Designing a minibinder for a Knr4/Smi1-like protein

This site on a Knr4/Smi1-like domain-containing protein from Bacillota poses a mixed chemical problem: acidic side chains lie among aromatic and aliphatic ones, mostly on loops. A binder has to cover greasy surface while accommodating the charges beside it.

Target sequence: MRRIKWERTHDPITEQIISEVEEKFNVIFPQDYKNCVMKYNGGHPVPNIFFFEDGEEGVFDCLLSYTNEYISITVTYDIISPYIPKEIIPFATDPFGNKICFDFRNDKHSPAIVFYDSDECDEQAIEYICSTFTNLIDSLHFSENE

Starting minibinder, 91 residues: DDEDDEEFEEEIYKLQKKLFKLRKRQRKLRKYYFYVWRQLRRAGGDDDDDEREQLRRELEELREILRKVQIEILLIQIKIMKIRKKMKEQQ

Here is the predicted structure of the unmutated complex.
């Protein structure tokens, strides 16, 4: 298991705060994600480069915060939800305003990790990354020459 | 449909103009970010650690600038969303 340094974290949160968001979204988030975000709410991972399944690289900027007034997970969902299937729930962002999301469409207990491209519409906006939050975090690395 | 709706639509239009300008800046910064990232990849191997450090620092500075631009974009999107909600409540 790779060691990730989480920087610029907001205040830690409780599972009860997460449960309120889960109820609003009508989902149950994976436990590995919940364990991470409770400690590192709004955190920026170092290293922060992930792999898509095809080997292309993306940038993980930060986890969406449960406590940030303007860049909260609920506000983010409200802004993007008219443009995506309702079962796609953002939990992180890249530096360019794209989102890293759970995709609950095929399995409500084991959502895949997908990328939402904010410059695209509909299904063209959604790109598969990997199968679990743990797999995403384990893929984090520095730029290719490190 | 009434004069209140016309005032709301004008406010939305002004916000959308600001949003377009910010998105254009974001797109330019994104292109430069990937240019710097490509330079960092090519700087690998047996060359100068100082060059890689400088490029990493530049990427971090670009991420901070991009984050500020994204916050401005989100604040405008929130304002538009609130105005549209007010328009629906008056119908």

The binder meets the target with two helices, the first including positions 23 to 41 and the second positions 52 to 84. Every structure here, like every gain, loss or tie, is computed rather than measured. Each candidate is made from the current lead, initially the starting design, and compared with it.

Problem 1. On the second helix, L75 rests against target Y70 and M81 against target D78. How does L75V+M81R fare?

Solution. Predicted binding is far weaker, and no reliable bound arrangement emerges. Valine may be too short to reach Y70, or arginine may pack poorly despite the nearby acid, but the two effects cannot be separated.

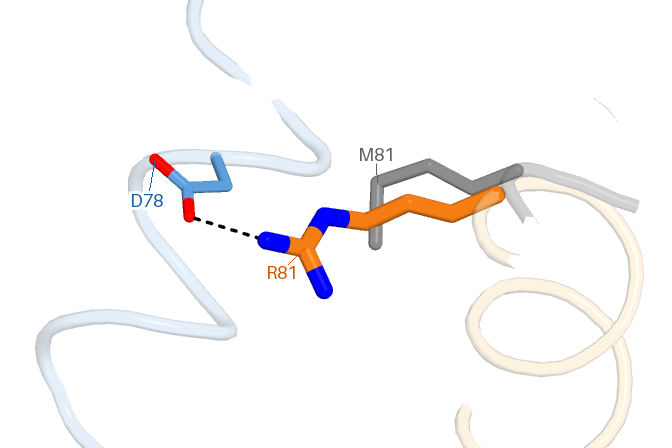
M81R beside target D78, with the old side chain gray, the new one orange and the target blue. Only one of the repeated predictions is pictured each time, with dashes for its possible hydrogen bonds; the description keeps to bonds found in a majority of the models.

Problem 2. Binder L66 lies against target P95 and F96, while Q77 touches target I79. What follows from L66N+Q77E?

Solution. The candidate scores far below the current lead. N66 touches F96 and hydrogen-bonds to the P95 backbone, and E77 still meets I79. Despite some new contacts elsewhere, binder Q26 loses its hydrogen bond to the F96 backbone, and R63 leaves target D61 and P95. Placing more polar groups against greasy surface may cost more than it returns.

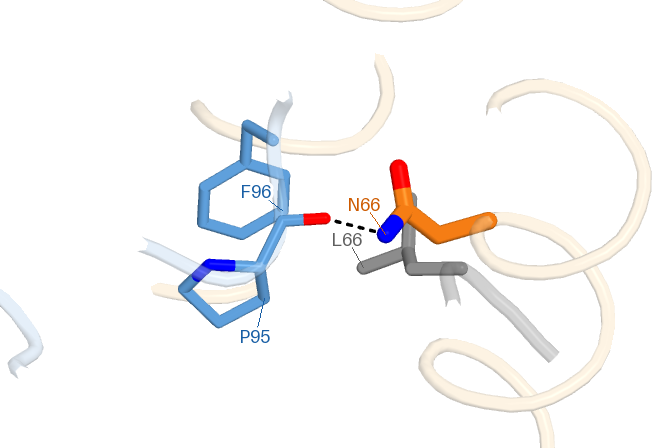
L66N with target P95 and F96.

Problem 3. Binder Y33 packs against target F96, and R67 only grazes target H44. What does Y33F+R67L do?

Solution. The pair is predicted to be very harmful, leaving the binder's placement uncertain. It removes a hydroxyl and a positive charge, but the starting contacts do not explain so large a drop.

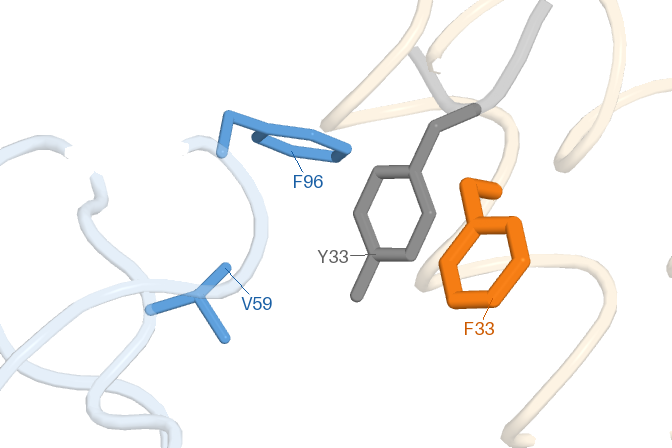
Y33F with target V59 and F96.

Problem 4. Binder L40 touches target S143, while R63 forms a salt bridge with target D61 and leans on P95. Where does L40S+R63N rank?

Solution. It scores far below the current lead, with no dependable complex to inspect. Asparagine has neither arginine's reach nor its charge, so losing the D61 pairing is plausible, though the smaller serine may contribute.

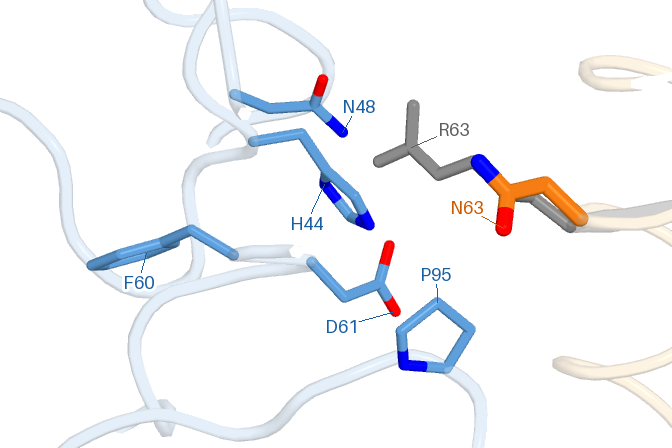
R63N among target H44, N48, F60, D61 and P95.

Problem 5. Binder R41 pairs with target E57, touches E144 and hydrogen-bonds through its backbone to N145. L66 covers target P95 and F96. What is the effect of R41S+L66F?

Solution. This candidate is predicted to bind much more weakly, and its contacts cannot be trusted. Serine cannot replace the salt bridge, and phenylalanine may crowd the target loop carrying P95 and F96.

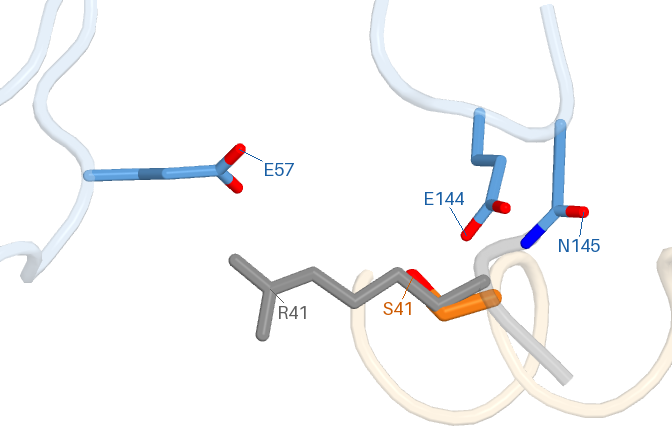
R41S with target E57, E144 and N145.

Problem 6. Binder Q26 touches target F96 and hydrogen-bonds to its backbone, and L74 meets target I71. How does Q26A+L74V compare?

Solution. Predicted binding is weaker. A26 has no lasting target contact, while V74 still reaches I71. Binder Q70 picks up a bond to the F96 backbone and M81 meets target I79, but L66 slips off target P95. Shortening two side chains probably leaves the interface less well filled.

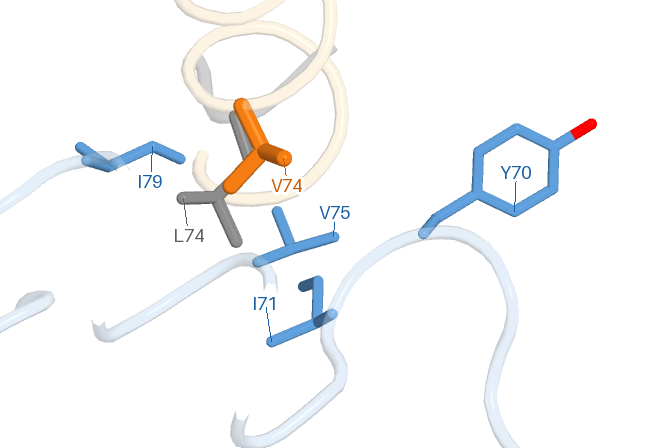
L74V with target Y70, I71, V75 and I79.

Problem 7. Binder E64 makes a salt bridge with target R8, and Q77 sits against target I79. What happens with E64W+Q77W?

Solution. Together the swaps are predicted to be very harmful, and no clear binding mode remains. A charge pair is removed, and either bulky ring could be hard to accommodate.

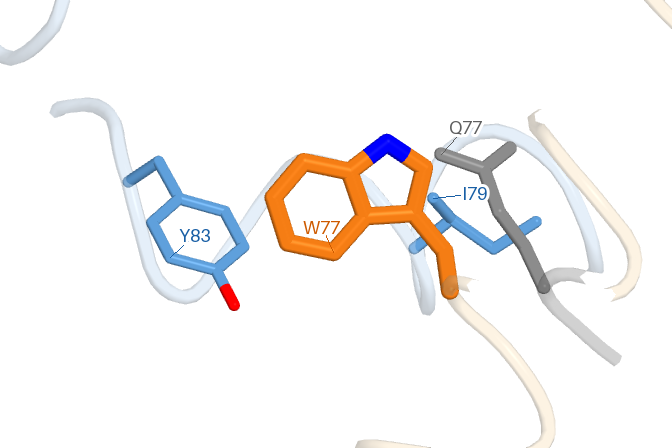
Q77W with target I79 and Y83.

Problem 8. Binder R41 contacts target E57, E144 and N145, and L66 contacts target P95 and F96. How does R41P+L66F perform?

Solution. It scores far below the current lead and has no credible docked position. Proline removes the charge and tends to disrupt helices. L66F also accompanied R41S, however, so it could account for both results.

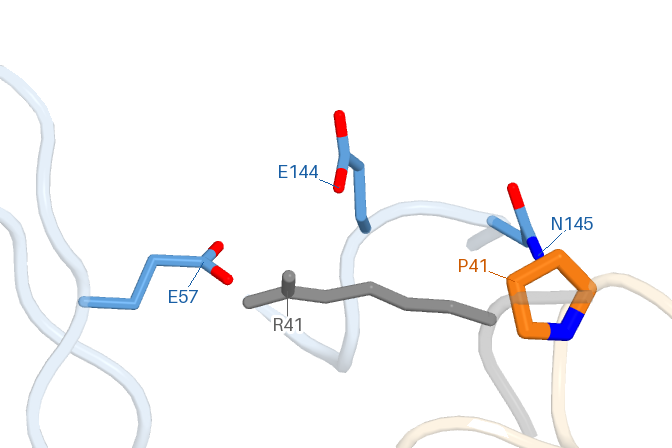
R41P laid onto the earlier design's pose, with target E57, E144 and N145.

Problem 9. Binder R30 lies against target F96 and pairs with D119, while Q77 touches target I79. What comes of R30L+Q77I?

Solution. Predicted binding is much weaker, with the geometry unresolved. Arginine can offer both a hydrocarbon stem to a ring and a charged tip to an acid, whereas leucine offers only hydrocarbon. That may matter, although isoleucine could share responsibility.

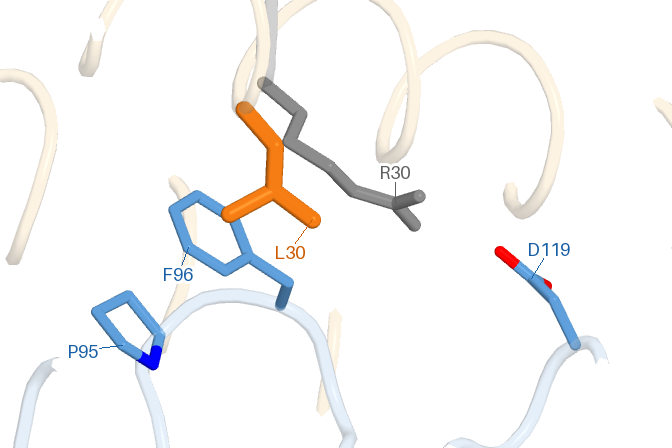
R30L laid onto the earlier design's pose, with target P95, F96 and D119.

Problem 10. Binder F34 contacts target F96, and R56 forms a salt bridge with target E146. How does F34I+R56Y fare?

Solution. The candidate is predicted to bind far more weakly. Neither new side chain keeps a consistent hold on the target, so lost aromatic packing, the lost charge pair or both could be the cause.

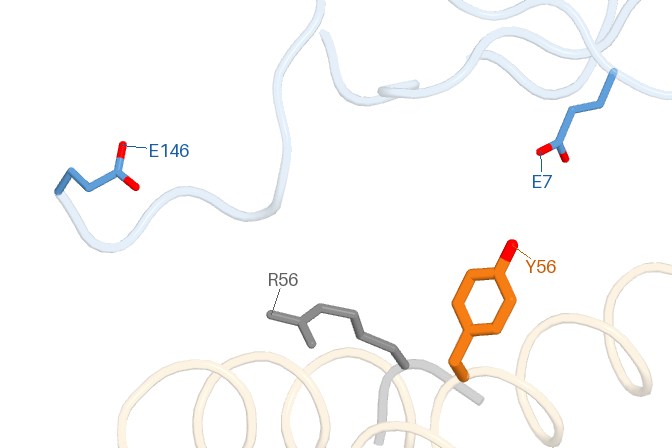
R56Y with target E7 and E146.

Problem 11. Binder R63 engages target D61 and P95, and L74 rests on target I71. What does R63M+L74K do?

Solution. It scores far below the current lead, without a trustworthy interface. The swaps remove a charge beside an acid and add one beside a greasy residue, and either mismatch might suffice.

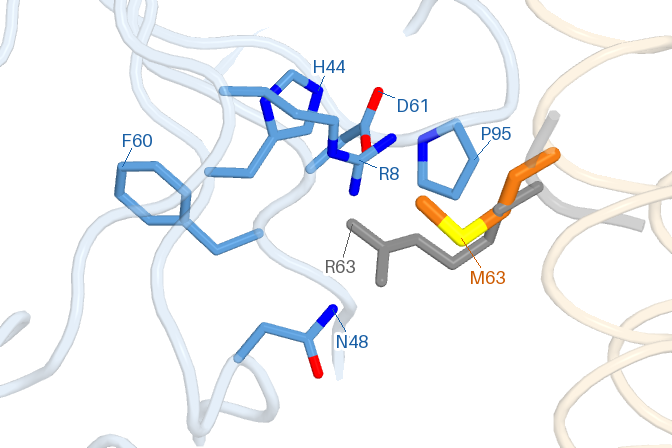
R63M among target R8, H44, N48, F60, D61 and P95.

Problem 12. Binder R56 pairs with target E146, and L66 lies on target P95 and F96. Where does R56Y+L66G rank?

Solution. It scores above the current lead and takes its place, so both swaps carry forward. Y56 hydrogen-bonds to target S143, while G66 only brushes P95. On the first helix, R27 gains a salt bridge with target D119, L29 reaches target F96, and F34 moves from F96 to target E57.

Because R56Y also appeared in a much weaker candidate, tyrosine alone guarantees nothing. Removing the side chain at 66 may let the helices settle differently around the target loop, which would fit the poor results with asparagine and phenylalanine there. Neither swap is tested alone.

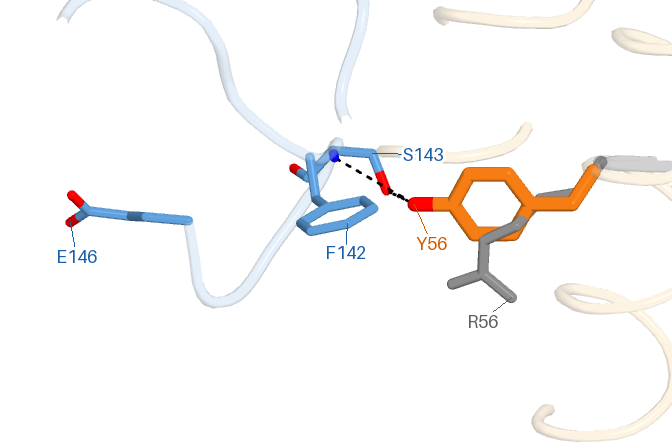
R56Y with target F142, S143 and E146.

Problem 13. Binder R27 now pairs with target D119, and R84 skims target Y83. What is the effect of R27K+R84M?

Solution. The pair is predicted to be harmful. K27 preserves the salt bridge and packing, while M84 makes no persistent contact. These small differences leave the decline unexplained.

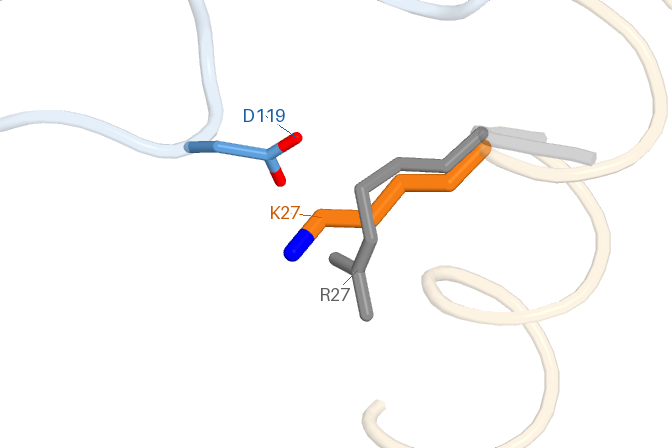
R27K with target D119.

Problem 14. Binder R41 pairs with target E57 and now touches S143, while I73 has no regular target partner. How does R41K+I73A compare?

Solution. This candidate is predicted to bind more tightly and becomes the current lead, keeping both swaps. K41 retains both contacts, and A73 stays off the target. Farther away, binder R23 gains hydrogen bonds to target N98 and the F96 backbone, plus a salt bridge with D117. Unlike serine or proline, lysine preserves the charge facing E57. The gain may reflect a subtle repositioning caused by either swap.

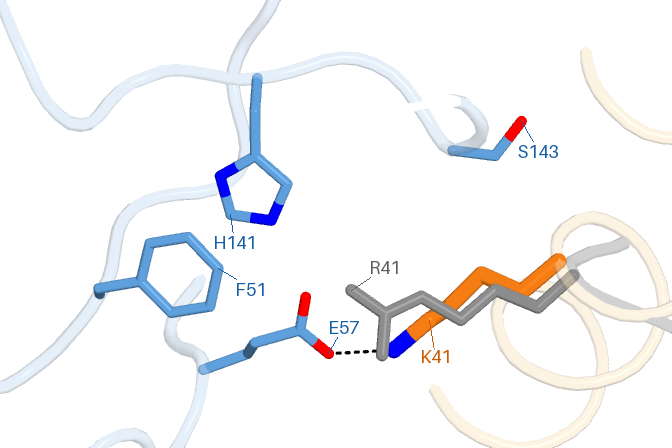
R41K with target F51, E57, H141 and S143.

Problem 15. Binder R23 hydrogen-bonds to target N98, S118 and the F96 backbone, and pairs with D117 and D119. Binder Q70 hydrogen-bonds to target T93, K99 and the D94 backbone, and touches G97. What follows from R23Y+Q70R?

Solution. Predicted binding is far weaker. The binder sits differently, and neither new residue holds a stable contact. Disturbing two polar networks at once probably undermines the earlier arrangement, and arginine at 70 may also be repelled by target K99.

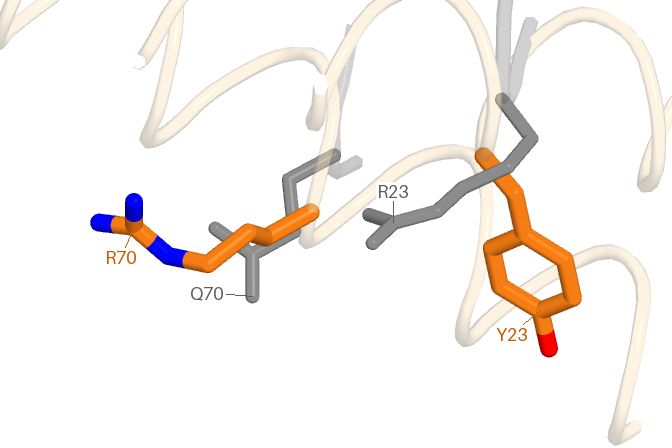
R23Y+Q70R with the old binder laid onto the new pose and no target residue near enough to draw.

Problem 16. Binder R27 pairs with target D119. R67 now pairs with target D61, though it lies near the like charge of target R8. What happens with R27Y+R67P?

Solution. The candidate scores far below the current lead, and no convincing complex forms. Both salt bridges lose their positive partner, and proline may distort the second helix, apparently outweighing any relief of repulsion.

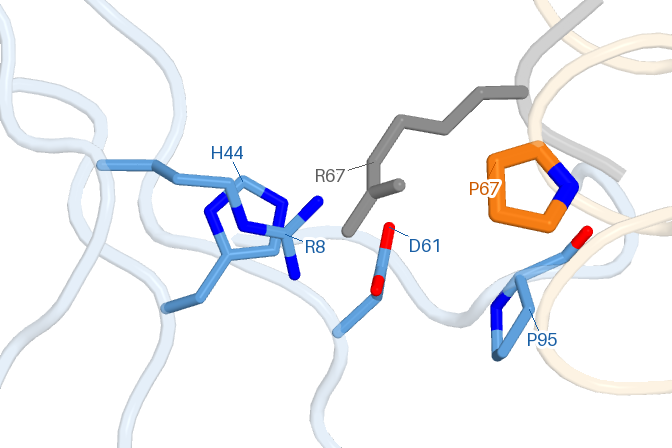
R67P with target R8, H44, D61 and P95.

Problem 17. Binder Q26 rests against target F96, and I78 against target V75. How does Q26L+I78M perform?

Solution. The swaps are predicted to be harmless but bring no clear gain, so the current lead stays. Both replacements keep their packing partners, suggesting some tolerance at these positions. Binder R27 adds packing against target D119, while R23 loses its bonds to target F96, N98 and D117, so those bonds may be dispensable or compensated here.

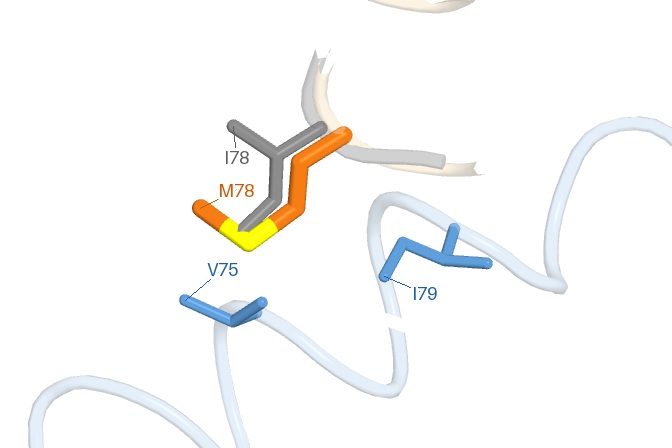
I78M with target V75 and I79.

The best design overall is candidate 14, which carries R41K+R56Y+L66G+I73A. Its predicted binding is far stronger than that of the starting design, and its interface is modelled with confidence.

Final sequence: DDEDDEEFEEEIYKLQKKLFKLRKRQRKLRKYYFYVWRQLKRAGGDDDDDEREQLYRELEELREIGRKVQIEALLIQIKIMKIRKKMKEQQ

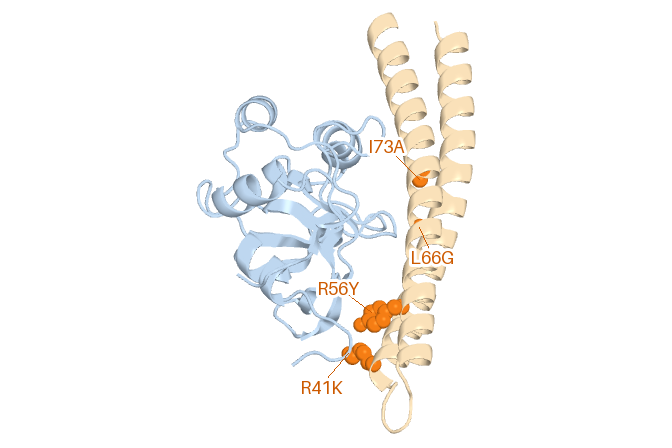
The final complex, with the target pale blue, the binder pale orange and side chains that differ from the start as orange spheres.

The predictions favor a binder with a hydrophobic center bordered by matched charges. On the first helix, Q26, L29, R30 and Y33 surround target F96, while the aromatic Y33, F34 and W37 cover the surface around target I49, E57 and V59. On the second, nonpolar side chains at 71, 74, 75, 78 and 81, together with Q77, cover target Y70, I71, V75 and I79.

Around this center, the favored pattern places positive binder residues at 23 and 27 for target D117 and D119, at 41 for E57, at 52 for E144, and at 63 and 67 for D61. Binder E64 answers target R8, Q70 bonds to the loop around target D94, and Y56 bonds to target S143. Very small residues at 66 and 73 belong to the best combination, although each arrives with a partner swap.

Since all swaps come in pairs, the warnings are also inferences. The predictions argue against removing the positive charges facing target E57, D61 and D119, putting charges against the greasy patch around target I71 and I79, adding bulk at binder position 66, and placing proline within either helix.